# Side-chain requirements of an antibody Fv directed at ribosomal protein L7/L12

The binder covered a largely helical surface of Bombilactobacillus 50S ribosomal protein L7/L12, where a central lysine and histidine lay between a hydrophobic patch and an arginine-bearing loop. All structures and changes in binding were computed, not measured.

Target sequence: MNKQQILNLLGLAYKAHCVISGQDLVLKSLKQRQVEFVFLASDLSTTFLKKITSILDQYQVSFTTDFSQAELSQAIGRLRKTIAITDQGFAKRFKELTMIN

Starting Fv: VH: QVQLVQSGAEVKKPGASVKVSCKGSGYIFSDYLTHWVRQAPGQRLEWIGEILDPNIFTKYNQKFKGRVTLTVDISASTAYMELSSLRSEDTAVYYCARSPGPPAIFAFDIWGQGTLVTVSS VL: DVVMTQSPLSLPVTPGEPASISCRSSQSLVDIDGDNYLNWYLQKPGQSPQLLIYGASNRFSGVPDRFSGSGSGTDFTLKISRVEAEDVGVYYCMQDYEYPYTFGQGTKVEIK

Computed backbone of the complex, before any changes:
Amino acid sequence: MNKQQILNLLGLAYKAHCVISGQDLVLKSLKQRQVEFVFLASDLSTTFLKKITSILDQYQVSFTTDFSQAELSQAIGRLRKTIAITDQGFAKRFKELTMIN
Amino acid sequence: QVQLVQSGAEVKKPGASVKVSCKGSGYIFSDYLTHWVRQAPGQRLEWIGEILDPNIFTKYNQKFKGRVTLTVDISASTAYMELSSLRSEDTAVYYCARSPGPPAIFAFDIWGQGTLVTVSS
Amino acid sequence: DVVMTQSPLSLPVTPGEPASISCRSSQSLVDIDGDNYLNWYLQKPGQSPQLLIYGASNRFSGVPDRFSGSGSGTDFTLKISRVEAEDVGVYYCMQDYEYPYTFGQGTKVEIK
């Protein structure tokens, strides 16, 4: 997996207004069916990761846990643990890049 | 050196189409969004749309949807803007510009030299 | 669409004097994180626009420190502390808060 390629693409998605971040806003947007892919920081607590991934599975939304909070935060210039992609084109590409493990 | 070089001036009749090219050099083309902006005589700058890759992300100003098509050729580091069903009010200088991704989120940091498109009967 | 309104539209200045340009948006340009999506460009005679200020107040690399941006929400200001001859041209504000991105009318700065 090319982590830098994925993080660069995340920065472009953010610039293109295709990113929602923050746990509360991501959960709200998920319930509104506006979320197509999610980055979850690898260094979130195990309890919280289990809760969030269960909710994402319920809504059938793909996700990755391959990136630390530091890596995600650097990519979008904000301190964030949870980042949602709202655009289908970006989300399709993220699925391709993260699922070729 | 980083630069964007556009194709030359065009003269078109109403109803025709025009395709303007924008070649990037000195940077990794696929790491940046490419934008298109126009400036009609005596009018303000007007954003047309942006593209990373047509298979990933393209966004159009709704004003131009249906008449404008943005494409890229990654291997040639070249973006294209095609505007169809031309009208006299489409006479303008058309610019391409890039916006960077992470870690810096700048607006349009590098602009092409502009391409004059004249639509006259 | 977000309407961007600049004033003045014409600004004759004497070299060495300060200049100030206002930009007002029809809606707030600040996001939930406190970032302002307002940028300033200069189009010198016969040239393409060039970036001066991004995020309301951040000078782009290589831009002289006599240029400064300020403001938040709907009211923004570009200041030139001491105008030089090479500063002549048309100044534009632009919002990149929401699609479509929109520009102000421009402010023509010229030496009187």

Numbering is sequential along each chain; binder residues are marked VH or VL, and unmarked residues are the target's. Initially, VH Leu52, VH Ile56 and VH Phe57 gathered around Phe90, VL Asp96 paired with Lys15, and VL Asp33 and VL Asp35 met the arginine loop. Each step modified the current lead, beginning with this design.

Step 1. With VH S99Y and VL D33Q engineered in, the Fv was predicted to be a far looser partner. VH Ser99 had rested against Lys15, and VL Asp33 had formed salt bridges with Arg78 and Arg80. The variant could not be placed reliably, leaving crowding and lost charge pairing as possible causes.

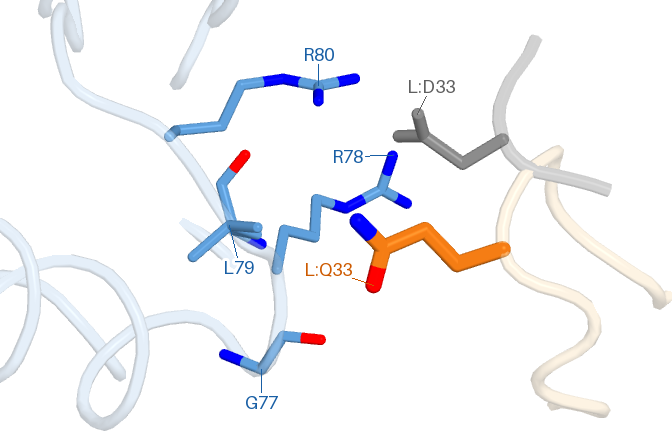
VL D33Q beside Arg78 and Arg80, with the old side chain gray, the new one orange and target residues blue. The close-ups each come from a single predicted structure, whose polar contacts are dashed; the description keeps to bonds found in a majority of the models.

Step 2. VH L33F with VH I56Y registered a large predicted regression. The original aliphatic side chains had lain against Lys15 and against Phe90 and Arg93, respectively. Aromatic rings may have been too bulky, but no dependable complex emerged to show this.

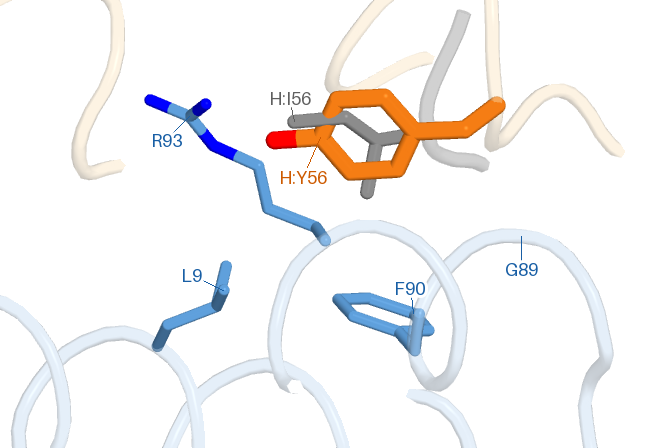
VH I56Y near Leu9, Gly89, Phe90 and Arg93.

Step 3. The variant combining VH I56L and VL Y97P was expected to bind far worse. VH Ile56 had contacted Phe90 and Arg93, whereas VL Tyr97 only grazed His17. The new binding geometry was uncertain; proline, which restricts the backbone, may have distorted CDR-L3.

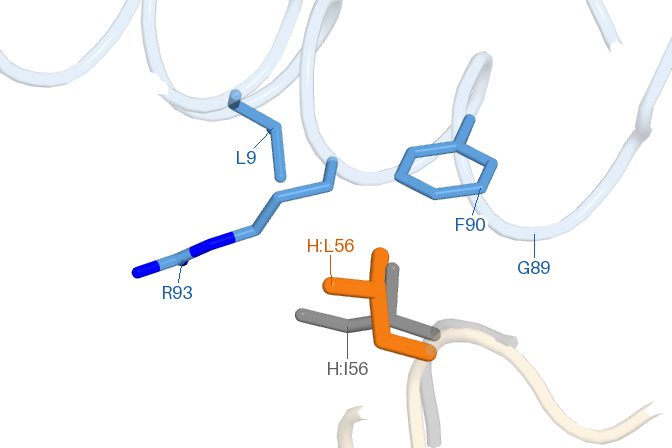
VH I56L beside Phe90 and Arg93.

Step 4. Applied together, VH P103L and VL D96W were predicted to be highly detrimental. VH Pro103 had scarcely reached Gln74, but VL Asp96 had supplied a salt bridge to Lys15 and a backbone hydrogen bond to His17. No trustworthy arrangement resulted, perhaps because bulky, neutral tryptophan could not replace that acid.

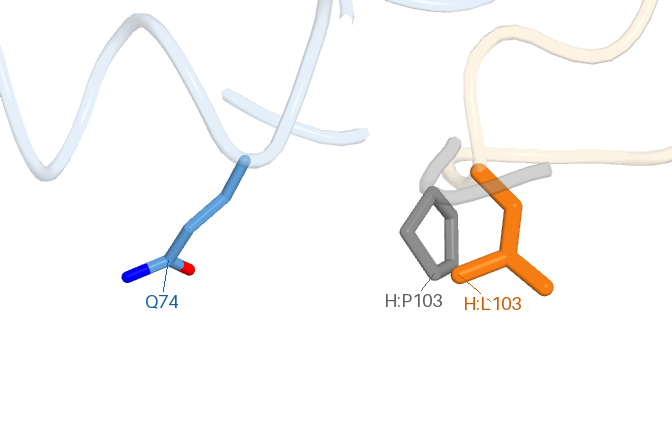
VH P103L next to Gln74.

Step 5. The Fv with VH P100S and VL I32R was a stronger predicted binder and became the current lead. VL Ile32 had made no consistent contact, whereas the long, polar arginine hydrogen-bonded to the backbone and side chain of Ser21, despite approaching the like-charged Arg80. VH Ser100 touched the target lightly, as proline had, and VH Pro102 exchanged Asn8 for Ile76. The new bonds offered a plausible explanation, although neither substitution was tested alone.

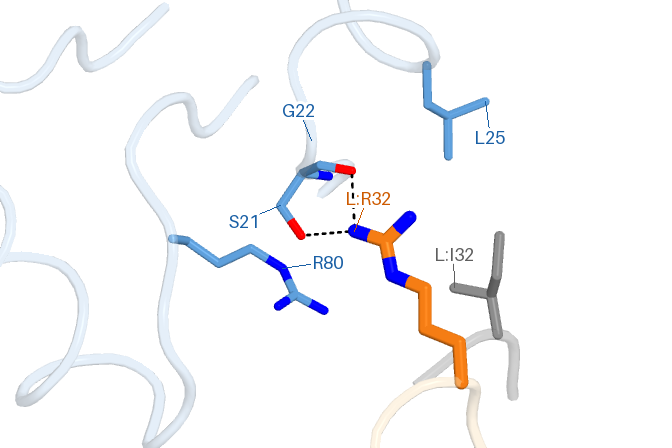
VL I32R among Ser21, Gly22, Leu25 and Arg80.

Step 6. Introducing VH L33F and VH F57Y made the Fv a looser modelled partner. VH Phe33 reached beyond Lys15 to Leu12, Ala16 and Phe90, while VH Tyr57 kept the ring's packing and added a hydrogen bond to the Ala16 backbone. These richer contacts did not explain the decline.

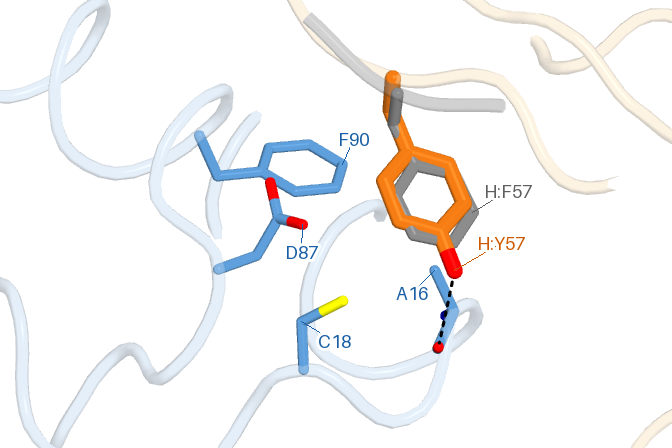
VH F57Y with Ala16, Cys18, Asp87 and Phe90.

Step 7. VH D31S with VH S100D marked a computed regression from the current lead. Serine at VH 31 lost the aspartate's hydrogen bond to Asn8, and VH Asp100 still only skimmed Leu12 and Lys15, forming no salt bridge. Either the lost bond or the unpaired charge could have been responsible.

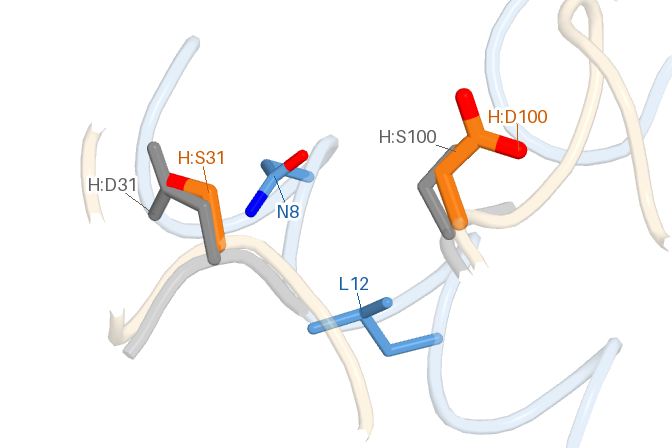
VH D31S and VH S100D near Asn8 and Leu12.

Step 8. The variant carrying VH F57Y and VH F106R was predicted to bind better, and both were carried forward. Tyrosine again added a hydrogen bond to the Ala16 backbone. Where VH Phe106 had merely brushed Lys15, arginine lay along Lys15 and His17 and hydrogen-bonded to the backbone of Tyr14 and Lys15. The VH Ser100 backbone also engaged Lys15. Together these bonds apparently outweighed the loss of the VL Asp96 salt bridge and of VH Pro102 packing against Ile76.

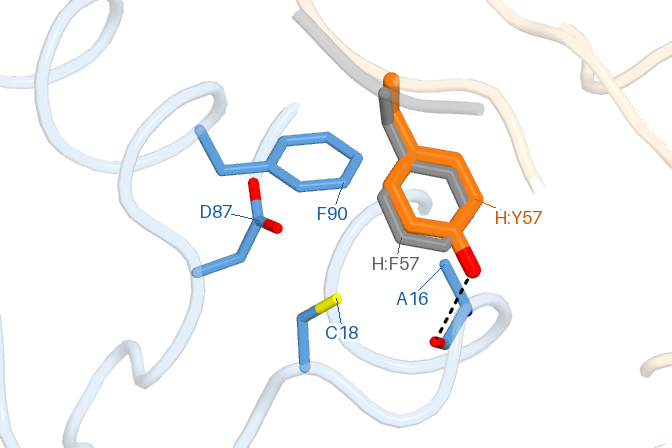
VH F57Y with Ala16, Cys18, Asp87 and Phe90.

Step 9. Applied to the current lead, VH S99R and VL Y99E were predicted to be detrimental. VH Arg99 contacted Lys15 more closely than serine had, but glutamate surrendered the tyrosine's His17 packing and its bond to the Ala16 backbone. VH Arg106 also lost its bonds to the target backbone, suggesting a wider disturbance of the central network.

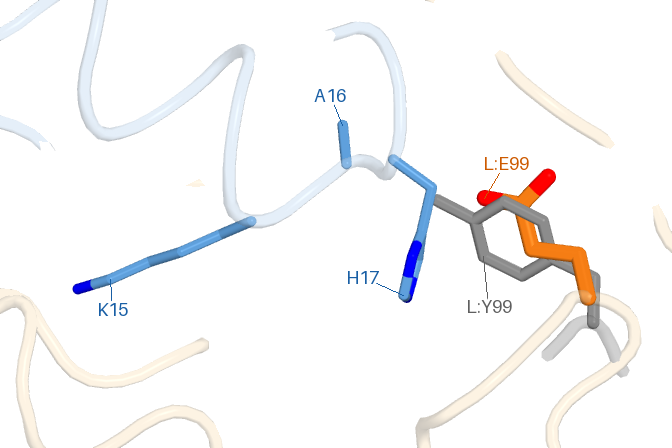
VL Y99E beside Lys15, Ala16 and His17.

Step 10. The Fv with VH G101D and VL Y99W was a much weaker predicted binder. The backbone hydrogen bond from VH Gly101 to Lys15 disappeared. Tryptophan retained the His17 packing but, lacking tyrosine's hydroxyl, lost the bond to the Ala16 backbone. Both losses may have contributed.

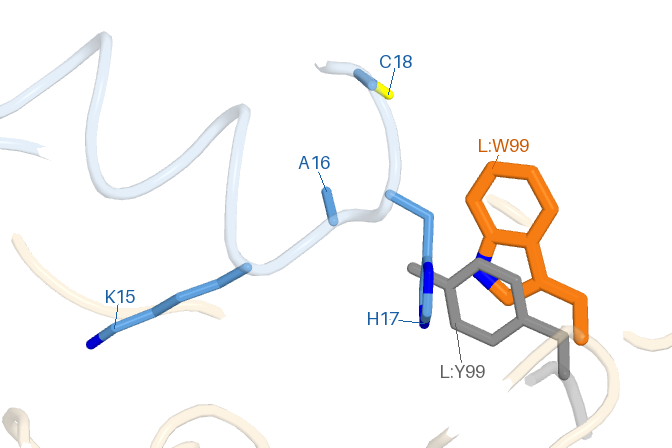
VL Y99W near Lys15, Ala16, His17 and Cys18.

Step 11. With VH Y57G and VH A104W built in, the Fv was an essentially unchanged partner by prediction, and neither was kept. Glycine gave up the contacts with Ala16 and Cys18 and only grazed Phe90. Tryptophan lay against Ile76 and Gly77, where alanine had met Tyr14. This packing and a new salt bridge between VH Asp53 and Arg93 may have offset the missing ring.

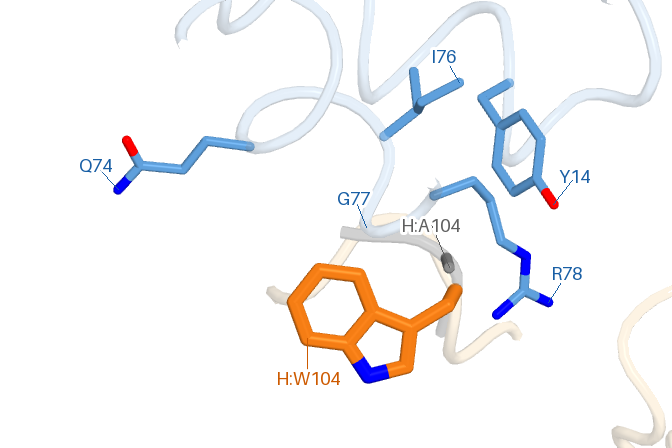
VH A104W among Tyr14, Ile76, Gly77 and Arg78.

Step 12. VH D31Y with VH L33F gave a predicted regression. Tyrosine turned a glancing contact with Asn8 into packing, while phenylalanine left Lys15 for Leu12 and Ala16. VH L33F had now accompanied three declines, suggesting that leucine fitted better, although the substitution was never isolated.

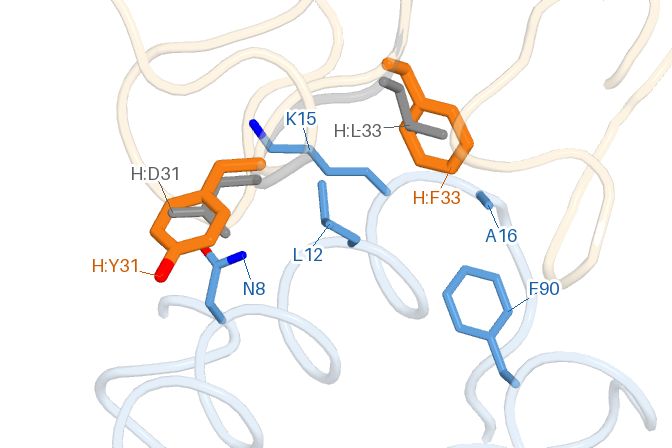
VH L33F and VH D31Y near Asn8, Leu12, Lys15 and Ala16.

Step 13. The variant bearing VH I56Y and VH Y57Q bound far worse in the model. VH Tyr56 added Gly89 to the isoleucine's contacts, but glutamine abandoned Ala16, Cys18 and Phe90 and only brushed Asp87. A flexible amide was probably poor cover for this hydrophobic patch, though VH I56Y had also featured in the large loss at step 2.

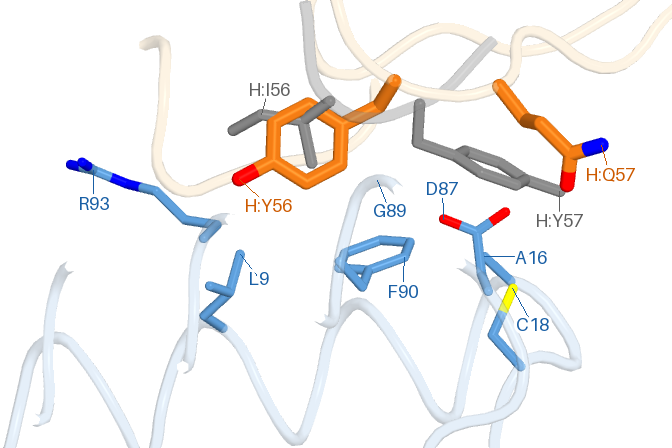
VH I56Y and VH Y57Q with Ala16, Cys18, Phe90 and Arg93.

Step 14. In combination, VH D31T and VH G101A were predicted to impair binding. Threonine, like aspartate, hardly engaged Asn8 and Leu12, whereas alanine lost the glycine's backbone bond to Lys15. As in step 10, this suggested that a side chain at VH 101 disturbed the loop's fit.

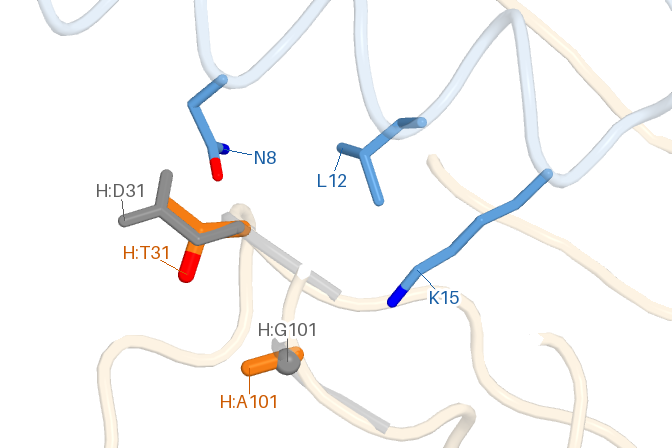
VH D31T and VH G101A near Asn8, Leu12 and Lys15.

Step 15. The Fv with VH I105T and VL Y37D was a comparable predicted binder, so the current lead stood. VH 105 remained marginal to Lys15. The short aspartate lost the tyrosine's hydrogen bonds to Tyr14 and Arg78, but VL Asp33 bonded to Tyr14 and VL Arg32 settled against Leu25, possibly compensating.

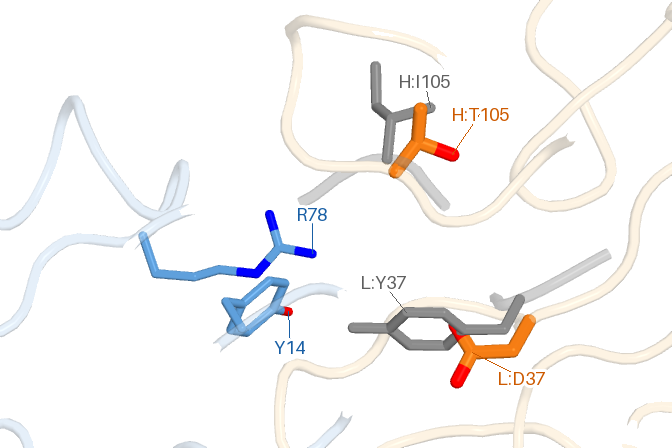
VL Y37D and VH I105T with Tyr14 and Arg78.

Step 16. Adding VH A104G and VH I105V yielded a tighter predicted partner, which became the current lead. Glycine traded the alanine's Tyr14 packing for faint contacts with Tyr14, Lys15, Ile76 and Arg78, and valine grazed Lys15 as isoleucine had. Arg78 lost its salt bridge to VL Asp31 and its packing with VL Asp33. The contacts did not account for the gain; a more relaxed CDR-H3 was one possibility.

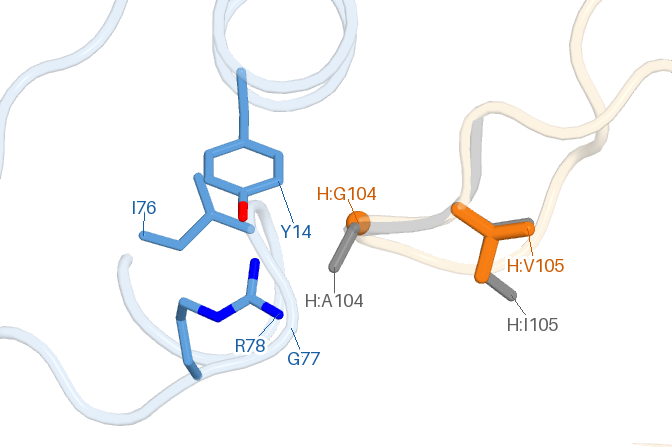
VH A104G and VH I105V near Tyr14, Ile76, Gly77 and Arg78.

Step 17. VH Y57A with VH P103W produced a steep computed regression. Alanine removed the side chain that had covered Ala16, Cys18 and Phe90, while tryptophan replaced a proline skirting Gln74 to Gly77. Without a credible model of the complex, lost packing could not be distinguished from loop disruption.

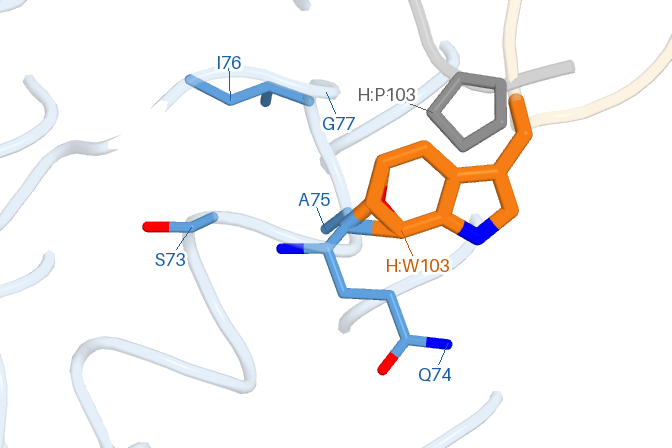
VH P103W alongside Ser73 to Gly77.

Step 18. The variant with VH S30W and VH Y57M was expected to bind far less well. Tryptophan, like serine, barely reached Leu12. Methionine still met Ala16 and Phe90 but lost Cys18 and the bond to the Ala16 backbone, and VH Arg106 lost a hydrogen bond to His17. Hydrophobicity alone seemed an incomplete substitute for tyrosine.

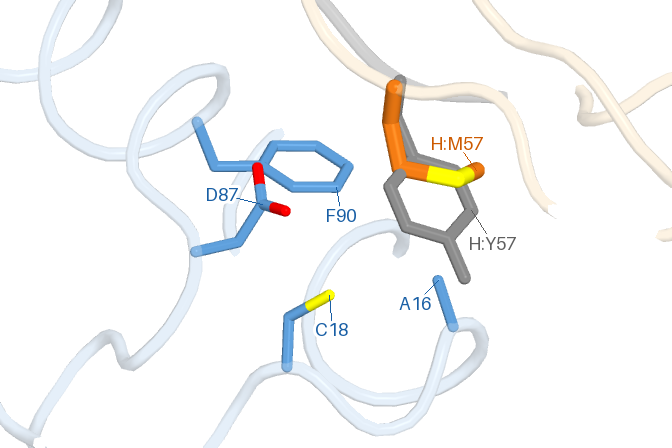
VH Y57M with Ala16, Cys18, Asp87 and Phe90.

The best design was that of step 16, carrying VH F57Y, P100S, A104G, I105V and F106R together with VL I32R. It was predicted to bind far better than the starting Fv, through a confidently modelled interface.

Final Fv: VH: QVQLVQSGAEVKKPGASVKVSCKGSGYIFSDYLTHWVRQAPGQRLEWIGEILDPNIYTKYNQKFKGRVTLTVDISASTAYMELSSLRSEDTAVYYCARSSGPPGVRAFDIWGQGTLVTVSS VL: DVVMTQSPLSLPVTPGEPASISCRSSQSLVDRDGDNYLNWYLQKPGQSPQLLIYGASNRFSGVPDRFSGSGSGTDFTLKISRVEAEDVGVYYCMQDYEYPYTFGQGTKVEIK

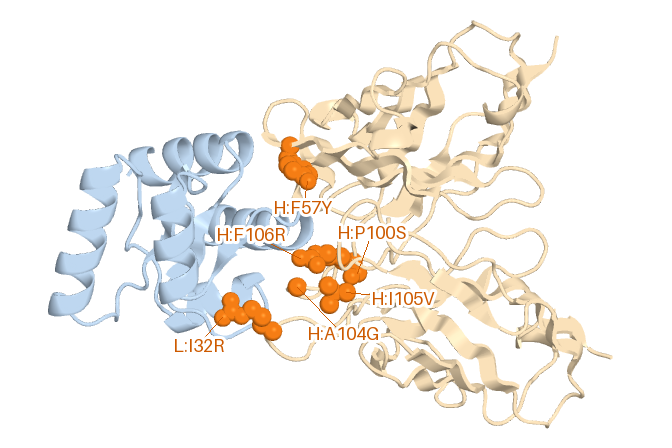
The final complex, with the target pale blue, the binder pale orange and side chains differing from the start as orange spheres.

The predictions favored a binder that surrounded Tyr14 to His17 with hydrogen bonds, many to the target backbone. These came from arginine at VH 106, tyrosines at VH 57, VL 99 and VL 101, and the main chain of VH 100 to 102, with glycine at VH 101. Aliphatic residues at VH 33, 52 and 56 covered Lys15, Leu12 and Phe90, aspartates at VL 33 and 35 met the arginine loop, and smaller residues suited VH 104 and 105 as a pair. VL Arg32 accompanied a gain, although its Ser21 bonds were not prominent in the final complex. Because substitutions came in pairs, individual preferences remained inferences. With that caution, the predictions argued against aromatic rings at VH 33 and 56, bulk at VH 99 and 103, removing the acids at VL 33 and 96, and replacing VH Gly101 or VL Tyr99. Loss of the ring at VH 57 was tolerated only once, when new contacts formed elsewhere.